Engineer: The binder covers a strand and neighbouring loops on the surface of the DUF4625 domain-containing protein from Echinicola pacifica.

Target sequence: MYRMKNRFVPLNKNVYWLPLFIGIGLGAVFSCSQEEDMEPRPASFSELEIGSGDNRTLTIGQDFHLNVQVLAENLIESVGVRIEQQADKLYDAPWNFEIQWEEFEGLKNTTVHKHFMIPAAAVEGEYLFTLYIKDQNGSLMEESYLVQVRAAENPSSD

Starting minibinder, 66 residues: QKQRIRQSPLWAEFYANQLRAYLKLLAEGEDREETLRKIRELIEAYQRFKREHPGADNPEVEAYLQ

Here is the predicted structure of the unmutated complex.
């Protein structure tokens, strides 16, 4: 069942990285032009902005901004975010949040520019913010970032 | 616009995580009286959670209560 993957040159635009794969058989690689089944190509993203000005802060009861450029060569199935409490951090109450968008289904390149309200039930603390992109071939790309969930400042005394 | 929103359900693992974090604070000796108060509040919240979600007992929290 297992193939000698170490002998395959990745068939991508980074041919000049071949020194990192010493010993790869070049002729055999090109005879295996079955890219459609051989290796999932995970989605990638760039220019991620979590919160306005990339401030990495979610304010309870207020609008939250997410912006990111997505590339999914195998076409997008869904894009989403999980905001999860960390096991070793203290919180006043349990709260996690997930939002998933299916409107990008079938796109290869897109800007994901989204706003959503941070629910009043949100709990202050430091969270893992996970951006994920699921491709139509079943691949899942995830990246996590630390964010703060904070109560809205109330300057009424000032 | 097609979107799905989920707020995570309450789950008993939260209470075990919090209990472990507070027990670590107790072992470090910092703010012992306040930490004990927080643990009591956590246990009360856990008991309410169990009443509202039958069968959601957390073995780690239950072992502490023994």
């Amino acid at each position: 069942m297992y193939r000698m993957k170490n002998r395959f040159v990745p068939l991508n635009k980074n041919v000049y990285w071949l020194p990192l794969f010493i010993g790869i058989g070049l002729g055999a690689v090109f005879s295996c032009s079955q890219e459609e089944d051989m290796e999932p190509r995970p989605a990638s993203f760039s220019e991620l902005e979590i919160g306005s000005g990339d401030n990495r802060t979610l304010t309870i009861g207020q609008d939250f901004h997410l912006n990111v450029q997505v590339l999914a060569e195998n076409l997008i199935e869904s894009v989403g975010v999980r905001i999860e409490q960390q096991a070793d951090k203290l919180y006043d109450a349990p709260w996690n949040f997930e939002i998933q968008w299916e409107e990008f289904e079938g796109l290869k390149n897109t800007t994901v520019h989204k706003h959503f309200m941070i629910p009043a039930a949100a709990v202050e603390g430091e969270y893992l913010f996970t951006l994920y992109i699921k491709d139509q071939n079943g691949s899942l790309m995830e990246e996590s970032y630390l964010v703060q969930v904070r109560a809205a400042e109330n300057p009424s005394s000032d | 616009q097609k979107q799905r929103i989920r707020q995570s359900p309450l789950w008993a693992e939260f209470y075990a995580n919090q209990l472990r974090a507070y027990l670590k604070l107790l072992a470090e000796g910092e703010d012992r009286e306040e930490t004990l108060r927080k643990i009591r509040e956590l246990i009360e919240a856990y008991q309410r959670f169990k009443r509202e979600h039958p069968g959601a007992d957390n073995p780690e929290v239950e072992a502490y209560l023994q």

Analyst: The binder's strand pairs backbone to backbone with the target's Asn96 to Glu102 stretch, while its first helix lies against the target loop from Gln85 to Pro94. All structures and binding outcomes here are predictions, so experiments might disagree.

Engineer: The starting design is the current lead. Its Phe14 rests against target Gln85, Tyr91, Ala93 and Pro94, and its Leu25 grazes target Leu90. Is F14L with L25W a help, a hindrance, or neither?

Analyst: A large predicted hindrance. No reliable bound arrangement emerges. Leucine may cover the loop less well than an aromatic ring, or tryptophan may crowd it.

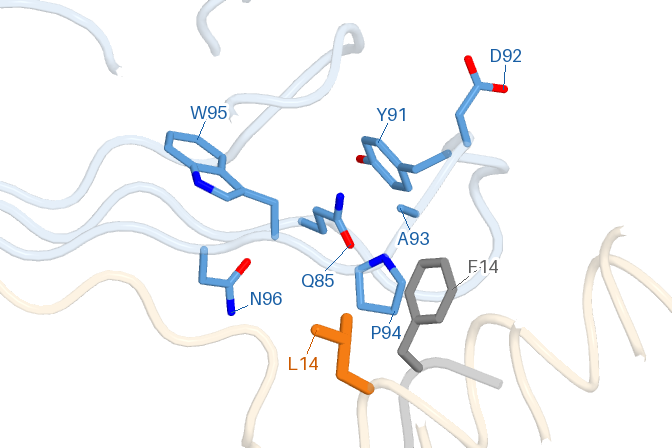
F14L near target Gln85, Tyr91 and Pro94, with the old side chain gray, the new one orange and target residues blue. Only one of the repeated predictions is pictured each time, with dashes for its possible hydrogen bonds; a bond that most other predictions lack is treated as absent in the text.

Engineer: Binder Lys2 pairs with target Glu102, and binder Arg6 makes a backbone bond and salt bridge with target Glu98. Would K2M with R6K strengthen the grip?

Analyst: No, predicted binding stays roughly where it is, and the current lead stands. Both backbone bonds survive, plausibly because they need no particular side chain. The salt bridge goes, as do hydrogen bonds from binder Gln7 and Ser8, at little apparent net cost.

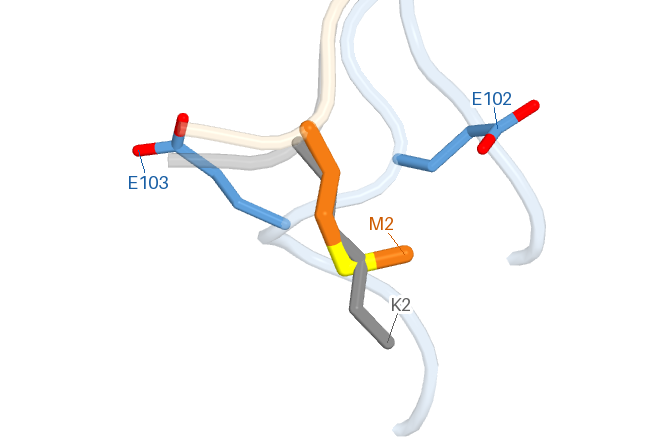
K2M beside target Glu102 and Glu103.

Engineer: Binder Ser8 pairs with target Asn96, while binder Ala63, in the third helix, has no steady contact. Would you keep or drop the S8W and A63E variant?

Analyst: Keep it; modelled binding improves, making it the current lead. Binder Trp8 retains the backbone bond and spreads across target Asn96, Phe97 and Glu98. Its broad ring probably buries more surface, though binder Glu63 could contribute indirectly.

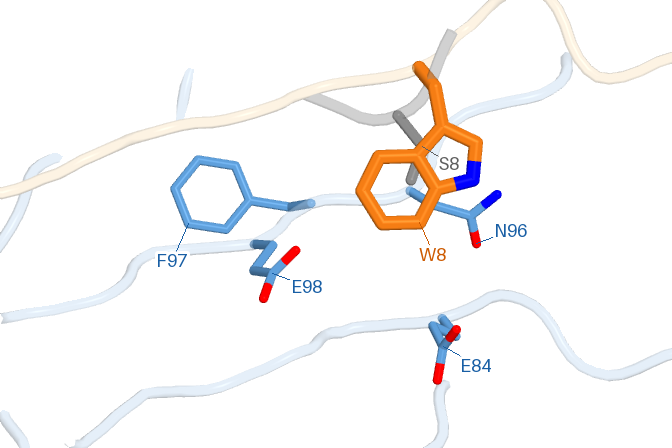
S8W beside target Asn96, Phe97 and Glu98.

Engineer: Suppose someone swaps in E13N, T35I and N58Y, in the first helix, second helix and a loop. None of the old residues steadily touches the target. An upgrade?

Analyst: No, a predicted downgrade. The new residues also stay off the target, and binder Lys2 gains contact with target Glu103. The contacts don't explain the decline.

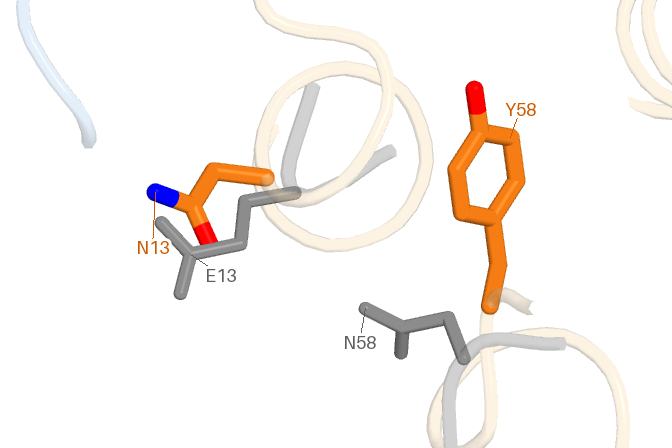
E13N and N58Y, with no target residue close enough to draw.

Engineer: I'm considering ordering P9S with Y22R. The binder's loop residue Pro9 brushes target Pro94 and Trp95, and its helical Tyr22 leans on target Leu90. Better or worse than the current lead?

Analyst: Worse; computed binding drops. Binder Arg22 keeps that contact and bonds to the backbone of target Tyr91, and binder Lys38 forms a salt bridge with target Asp92. But the binder shifts, losing hydrogen bonds to target Gln100, Trp101 and Glu102, which likely outweighs those gains.

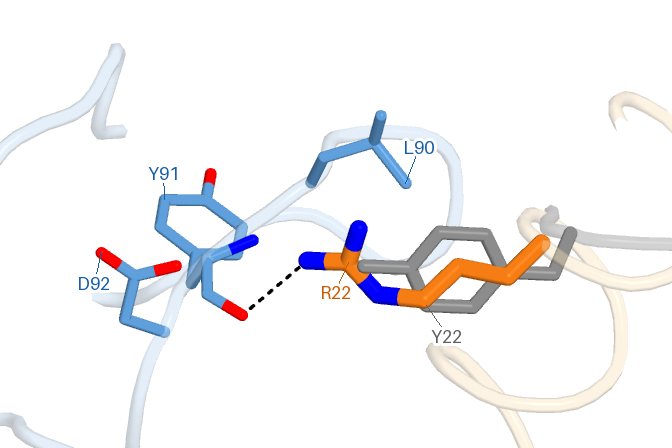
Y22R near target Leu90, Tyr91 and Asp92.

Engineer: What do P9F, A21L and N58Y together do to affinity? Binder Pro9 skims target Pro94 and Trp95, binder Ala21 meets target Leu90 from the first helix, and binder Asn58 has no lasting contact.

Analyst: They raise predicted affinity, and all three join the current lead. Binder Phe9 settles against target Pro94 and Trp95, while binder Leu21 reaches target Asp88, Lys89 and Leu90. Binder Tyr58 stays clear. The larger nonpolar side chains probably fill gaps, but no replacement can take sole credit.

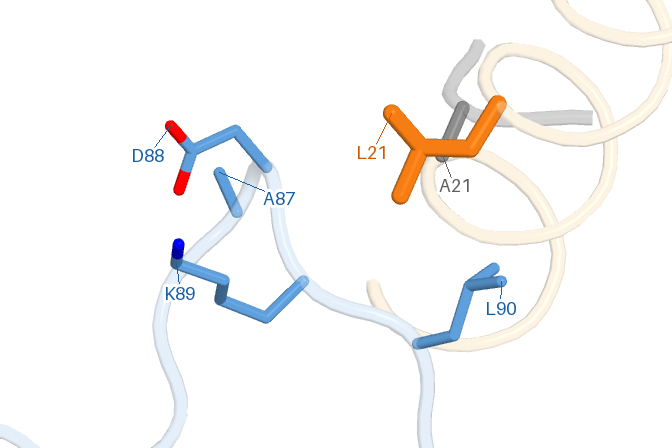
A21L beside target Asp88, Lys89 and Leu90.

Engineer: Binder Arg6 holds target Glu98 by backbone and charge, and binder Phe9 now covers target Pro94 and Trp95. Your verdict on R6Q with F9L?

Analyst: A major hindrance to modelled binding. Both positions lose contact as the binder moves, and its Gln3, Arg4 and Ile5 lose interactions too. Removing a charge and a ring together may leave the strand poorly anchored.

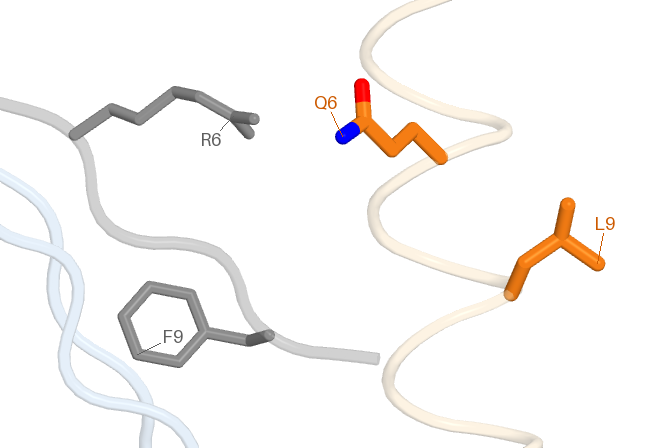
R6Q and F9L, with the earlier binder overlaid on the new pose.

Engineer: In the first helix, binder Arg20 bonds to the backbone of target Ala87, and binder Leu21 spans target Asp88 to Leu90. Would R20D with L21M tighten the grip?

Analyst: No, the predicted grip weakens greatly. Binder Asp20 loses the bond, binder Met21 misses target Lys89, and strand contacts break as the pose changes. Aspartate cannot donate arginine's hydrogen bond and may be repelled by target Asp88.

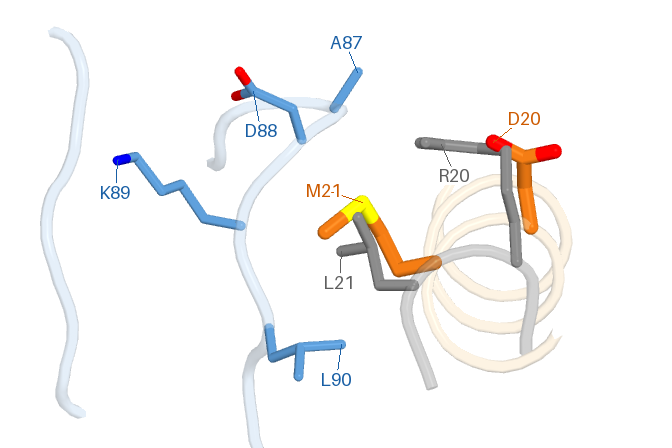
R20D and L21M near target Ala87 to Leu90.

Engineer: Binder Pro59, in the third helix, makes no regular contact with the target. Keep or drop P59Y?

Analyst: Drop it; expected binding suffers badly. The tyrosine finds no steady partner, yet the binder repositions, gaining contact with target Gln85 but losing interactions with target Phe97, Gln100 and Trp101. Proline may support the binder's fold, though its contacts offer no explanation.

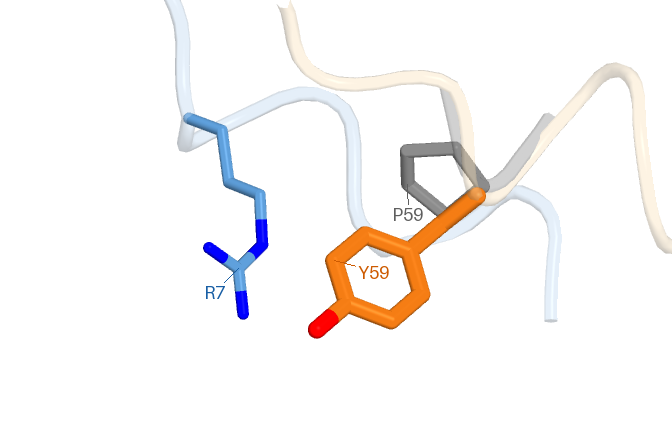
P59Y and target Arg7, with the earlier binder overlaid on the new pose.

Engineer: Binder Gln7 hydrogen-bonds to target Trp95 and touches target Pro119, while binder Tyr22 sits on target Leu90. Would Q7R with Y22W be an upgrade?

Analyst: No, a steep computed downgrade. Binder Trp22 still meets target Leu90, but binder Arg7 has no stable partner, and the binder shifts, shedding other strand contacts. A long, charged side chain may fit poorly where the neutral amide sits.

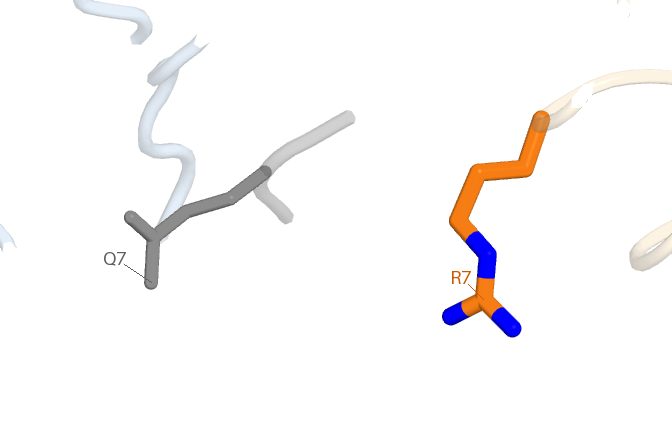
Q7R, with the earlier binder superimposed on the new pose.

Engineer: The binder's terminal Gln1 grazes target Glu103. Its Gln3 touches target Ile99 and hydrogen-bonds to target Trp101. If I order Q1Y with Q3F, should I expect better or worse binding?

Analyst: Much worse, by prediction. Neither ring finds a steady contact, and binder Arg4 and Ile5 lose interactions in an altered pose. Phenylalanine's side chain cannot replace glutamine's hydrogen bonding, which may help loosen the strand.

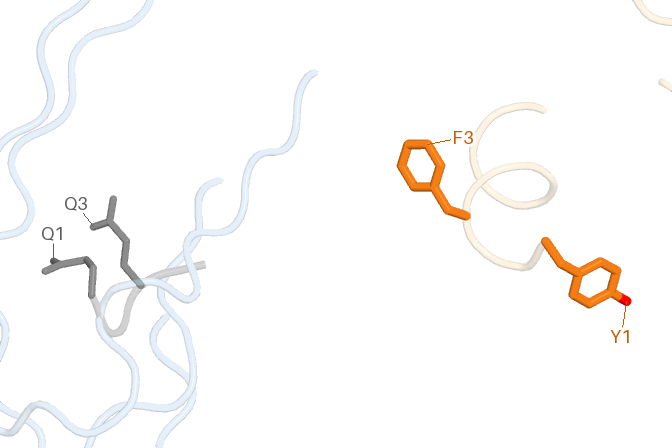
Q1Y and Q3F, with the earlier binder overlaid on the new pose.

Engineer: Binder Arg4 bonds to target Gln100, and binder Trp8 covers target Glu84 and Asn96 to Glu98. What does R4Q with W8F do to affinity?

Analyst: It lowers predicted affinity sharply. The binder moves and both positions disengage, backbone bonds included. These large side chains may steady the two ends of the pairing, although their effects can't be separated.

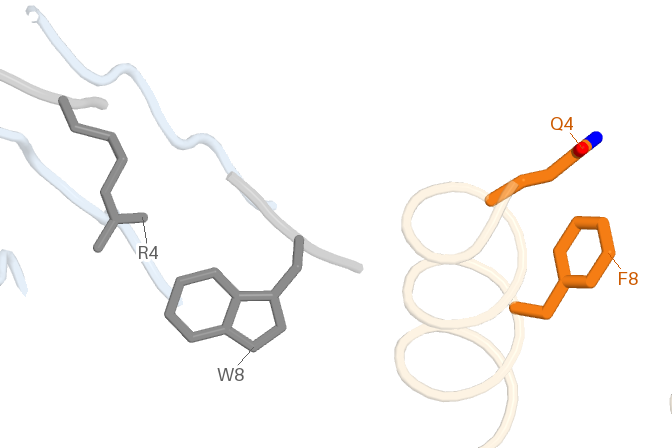
R4Q and W8F, with the earlier binder superimposed on the new pose.

Engineer: Binder Leu10, in the loop after the strand, only brushes target Pro94 and Asn96. Is L10G a help, a hindrance, or neither?

Analyst: A predicted help, so this becomes the current lead. The glycine itself hardly meets the target, but binder Trp11 gains target Gln85 and Trp95, and binder Gln7 regains target Phe97. Binder Trp8 and Phe9 give up some contacts. Glycine's backbone freedom probably lets the loop seat the neighbouring tryptophan.

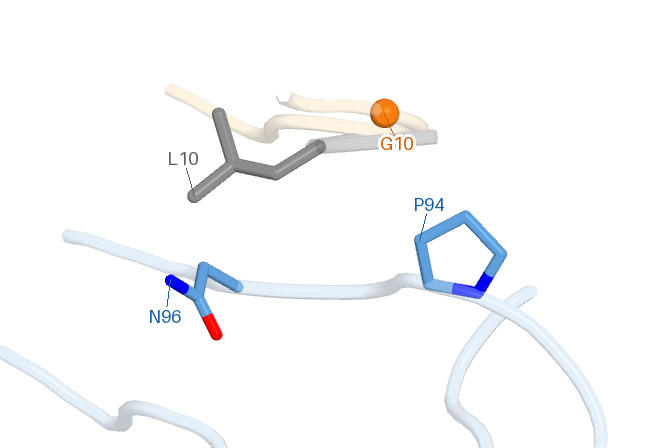
L10G near target Pro94 and Asn96.

Engineer: Binder Gly10 just skims target Pro94. Would G10V strengthen the grip?

Analyst: No, it greatly weakens the modelled grip. Valine only grazes target Pro94 and Asn96, the pose changes, and binder Trp11 loses its new contacts. Since both leucine and valine fare worse than glycine, this turn seems to need flexibility or room.

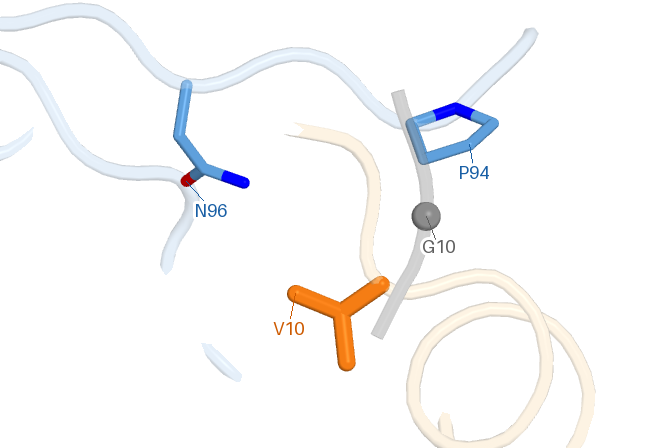
G10V near target Pro94 and Asn96.

Engineer: Binder Gln7 engages target Trp95, Phe97 and Pro119, binder Arg20 now just brushes target Ala87, and binder Leu21 covers target Asp88 to Leu90. Keep or drop a variant with Q7K, R20I and L21I?

Analyst: Drop it; predicted binding suffers heavily. Binder Ile21 preserves leucine's contacts, but its neighbour Ile20 has none that last, and binder Lys7 merely grazes target Asn96. Links to target Ile99, Trp101 and Glu102 also break, suggesting the trouble lies mainly along the strand.

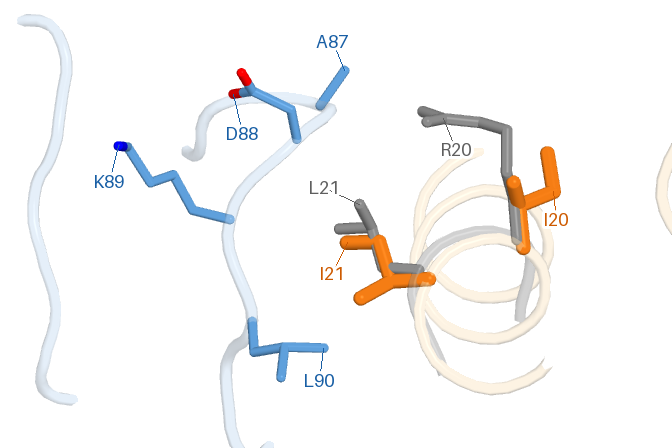
R20I and L21I beside target Ala87 to Leu90.

Engineer: Suppose we swap in Q3M, R4V and Q7R. Binder Gln3 and Gln7 bond to target Trp101 and Trp95 respectively, and binder Arg4 holds target Gln100 and Glu102. An upgrade?

Analyst: No, a severe predicted downgrade. In the displaced binder, Met3 and Val4 make only glancing contact. Binder Arg7 forms a salt bridge with target Glu84 but sits near the like charge of target Arg82. That bridge probably cannot repay the lost polar bonds.

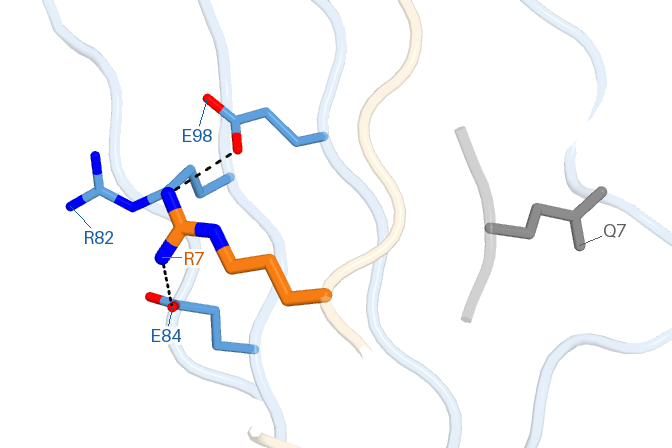
Q7R near target Arg82, Glu84 and Glu98, with the earlier binder overlaid on the new pose.

Engineer: Binder Arg6 forms its salt bridge with target Glu98, binder Trp8 lies across target Asn96 to Glu98, and binder Tyr22 meets target Leu90. Before I order R6W, W8N and Y22V together, is that variant better or worse?

Analyst: Far worse in computed binding. The backbone bonds persist, binder Trp6 rests on target Glu98 and Gln100, and binder Val22 still reaches target Leu90. But the salt bridge goes, binder Asn8 lacks the ring's coverage, and binder Trp11 loses contacts. Backbone pairing alone appears insufficient.

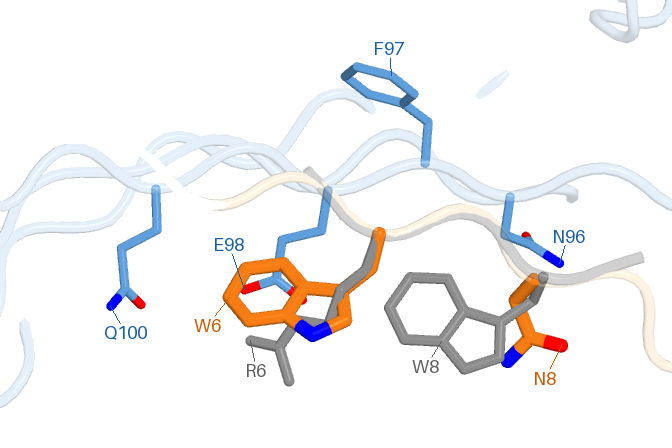
R6W and W8N beside target Asn96, Phe97, Glu98 and Gln100.

Engineer: What do W8Y, L21N and E30G do to affinity? Binder Trp8 covers target Asn96 to Glu98, binder Leu21 covers target Asp88 to Leu90, and the binder's loop residue Glu30 has no steady partner.

Analyst: They lower expected affinity substantially. Binder Tyr8 scarcely reaches target Asn96, and binder Phe9 and Trp11 lose contacts. Binder Asn21 bonds to the backbone of target Ala87 but misses target Lys89, while binder Gly30 stays clear. Reduced aromatic packing is a plausible cause.

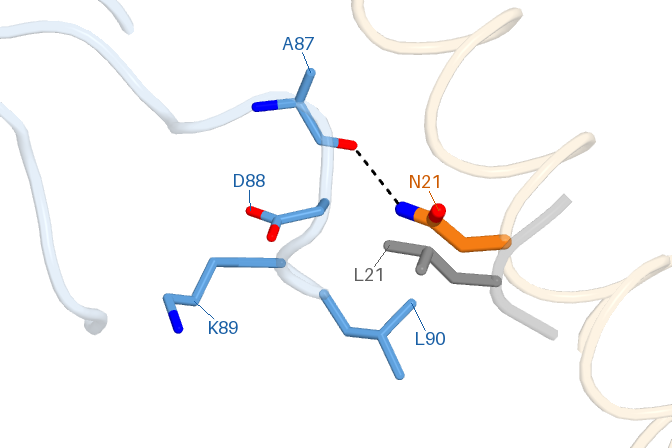
L21N near target Ala87 to Leu90.

Engineer: Which design comes out best overall?

Analyst: The one carrying S8W, P9F, L10G, A21L, N58Y and A63E. It has a confidently modelled interface and is predicted to bind far better than the start.

Final sequence: QKQRIRQWFGWAEFYANQLRLYLKLLAEGEDREETLRKIRELIEAYQRFKREHPGADYPEVEEYLQ

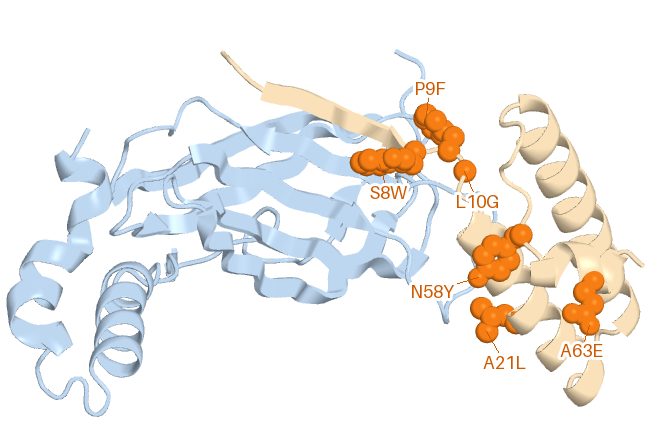
The final complex, with the target pale blue, the binder pale orange and side chains that differ from the start as orange spheres.

Engineer: So what does this target want from a binder?

Analyst: The predictions favor a paired strand supported by its side chains. Binder Gln3 and Gln7 offer neutral hydrogen bonds to target Trp101 and Trp95, binder Arg4 and Arg6 complement target Glu102 and Glu98, and binder Ile5 covers nonpolar target Phe97 and Ile99. Next on the binder come the broad rings of Trp8, Phe9 and Trp11, with Gly10 apparently letting them settle. Along its helix, Phe14 covers target Ala93 and Pro94, its Gln18 bonds to the target loop's backbone, and its Leu21 and Tyr22 give target Leu90 hydrophobic partners.

The predictions most clearly disfavor leucine or valine at binder position 10 and tyrosine in place of binder Pro59. Variants with a positive charge at binder position 7, a smaller residue replacing its Trp8 or Phe14, or an acid at position 20 also fare poorly, though those replacements always come with others. New contacts elsewhere are not predicted to compensate for loosening the strand.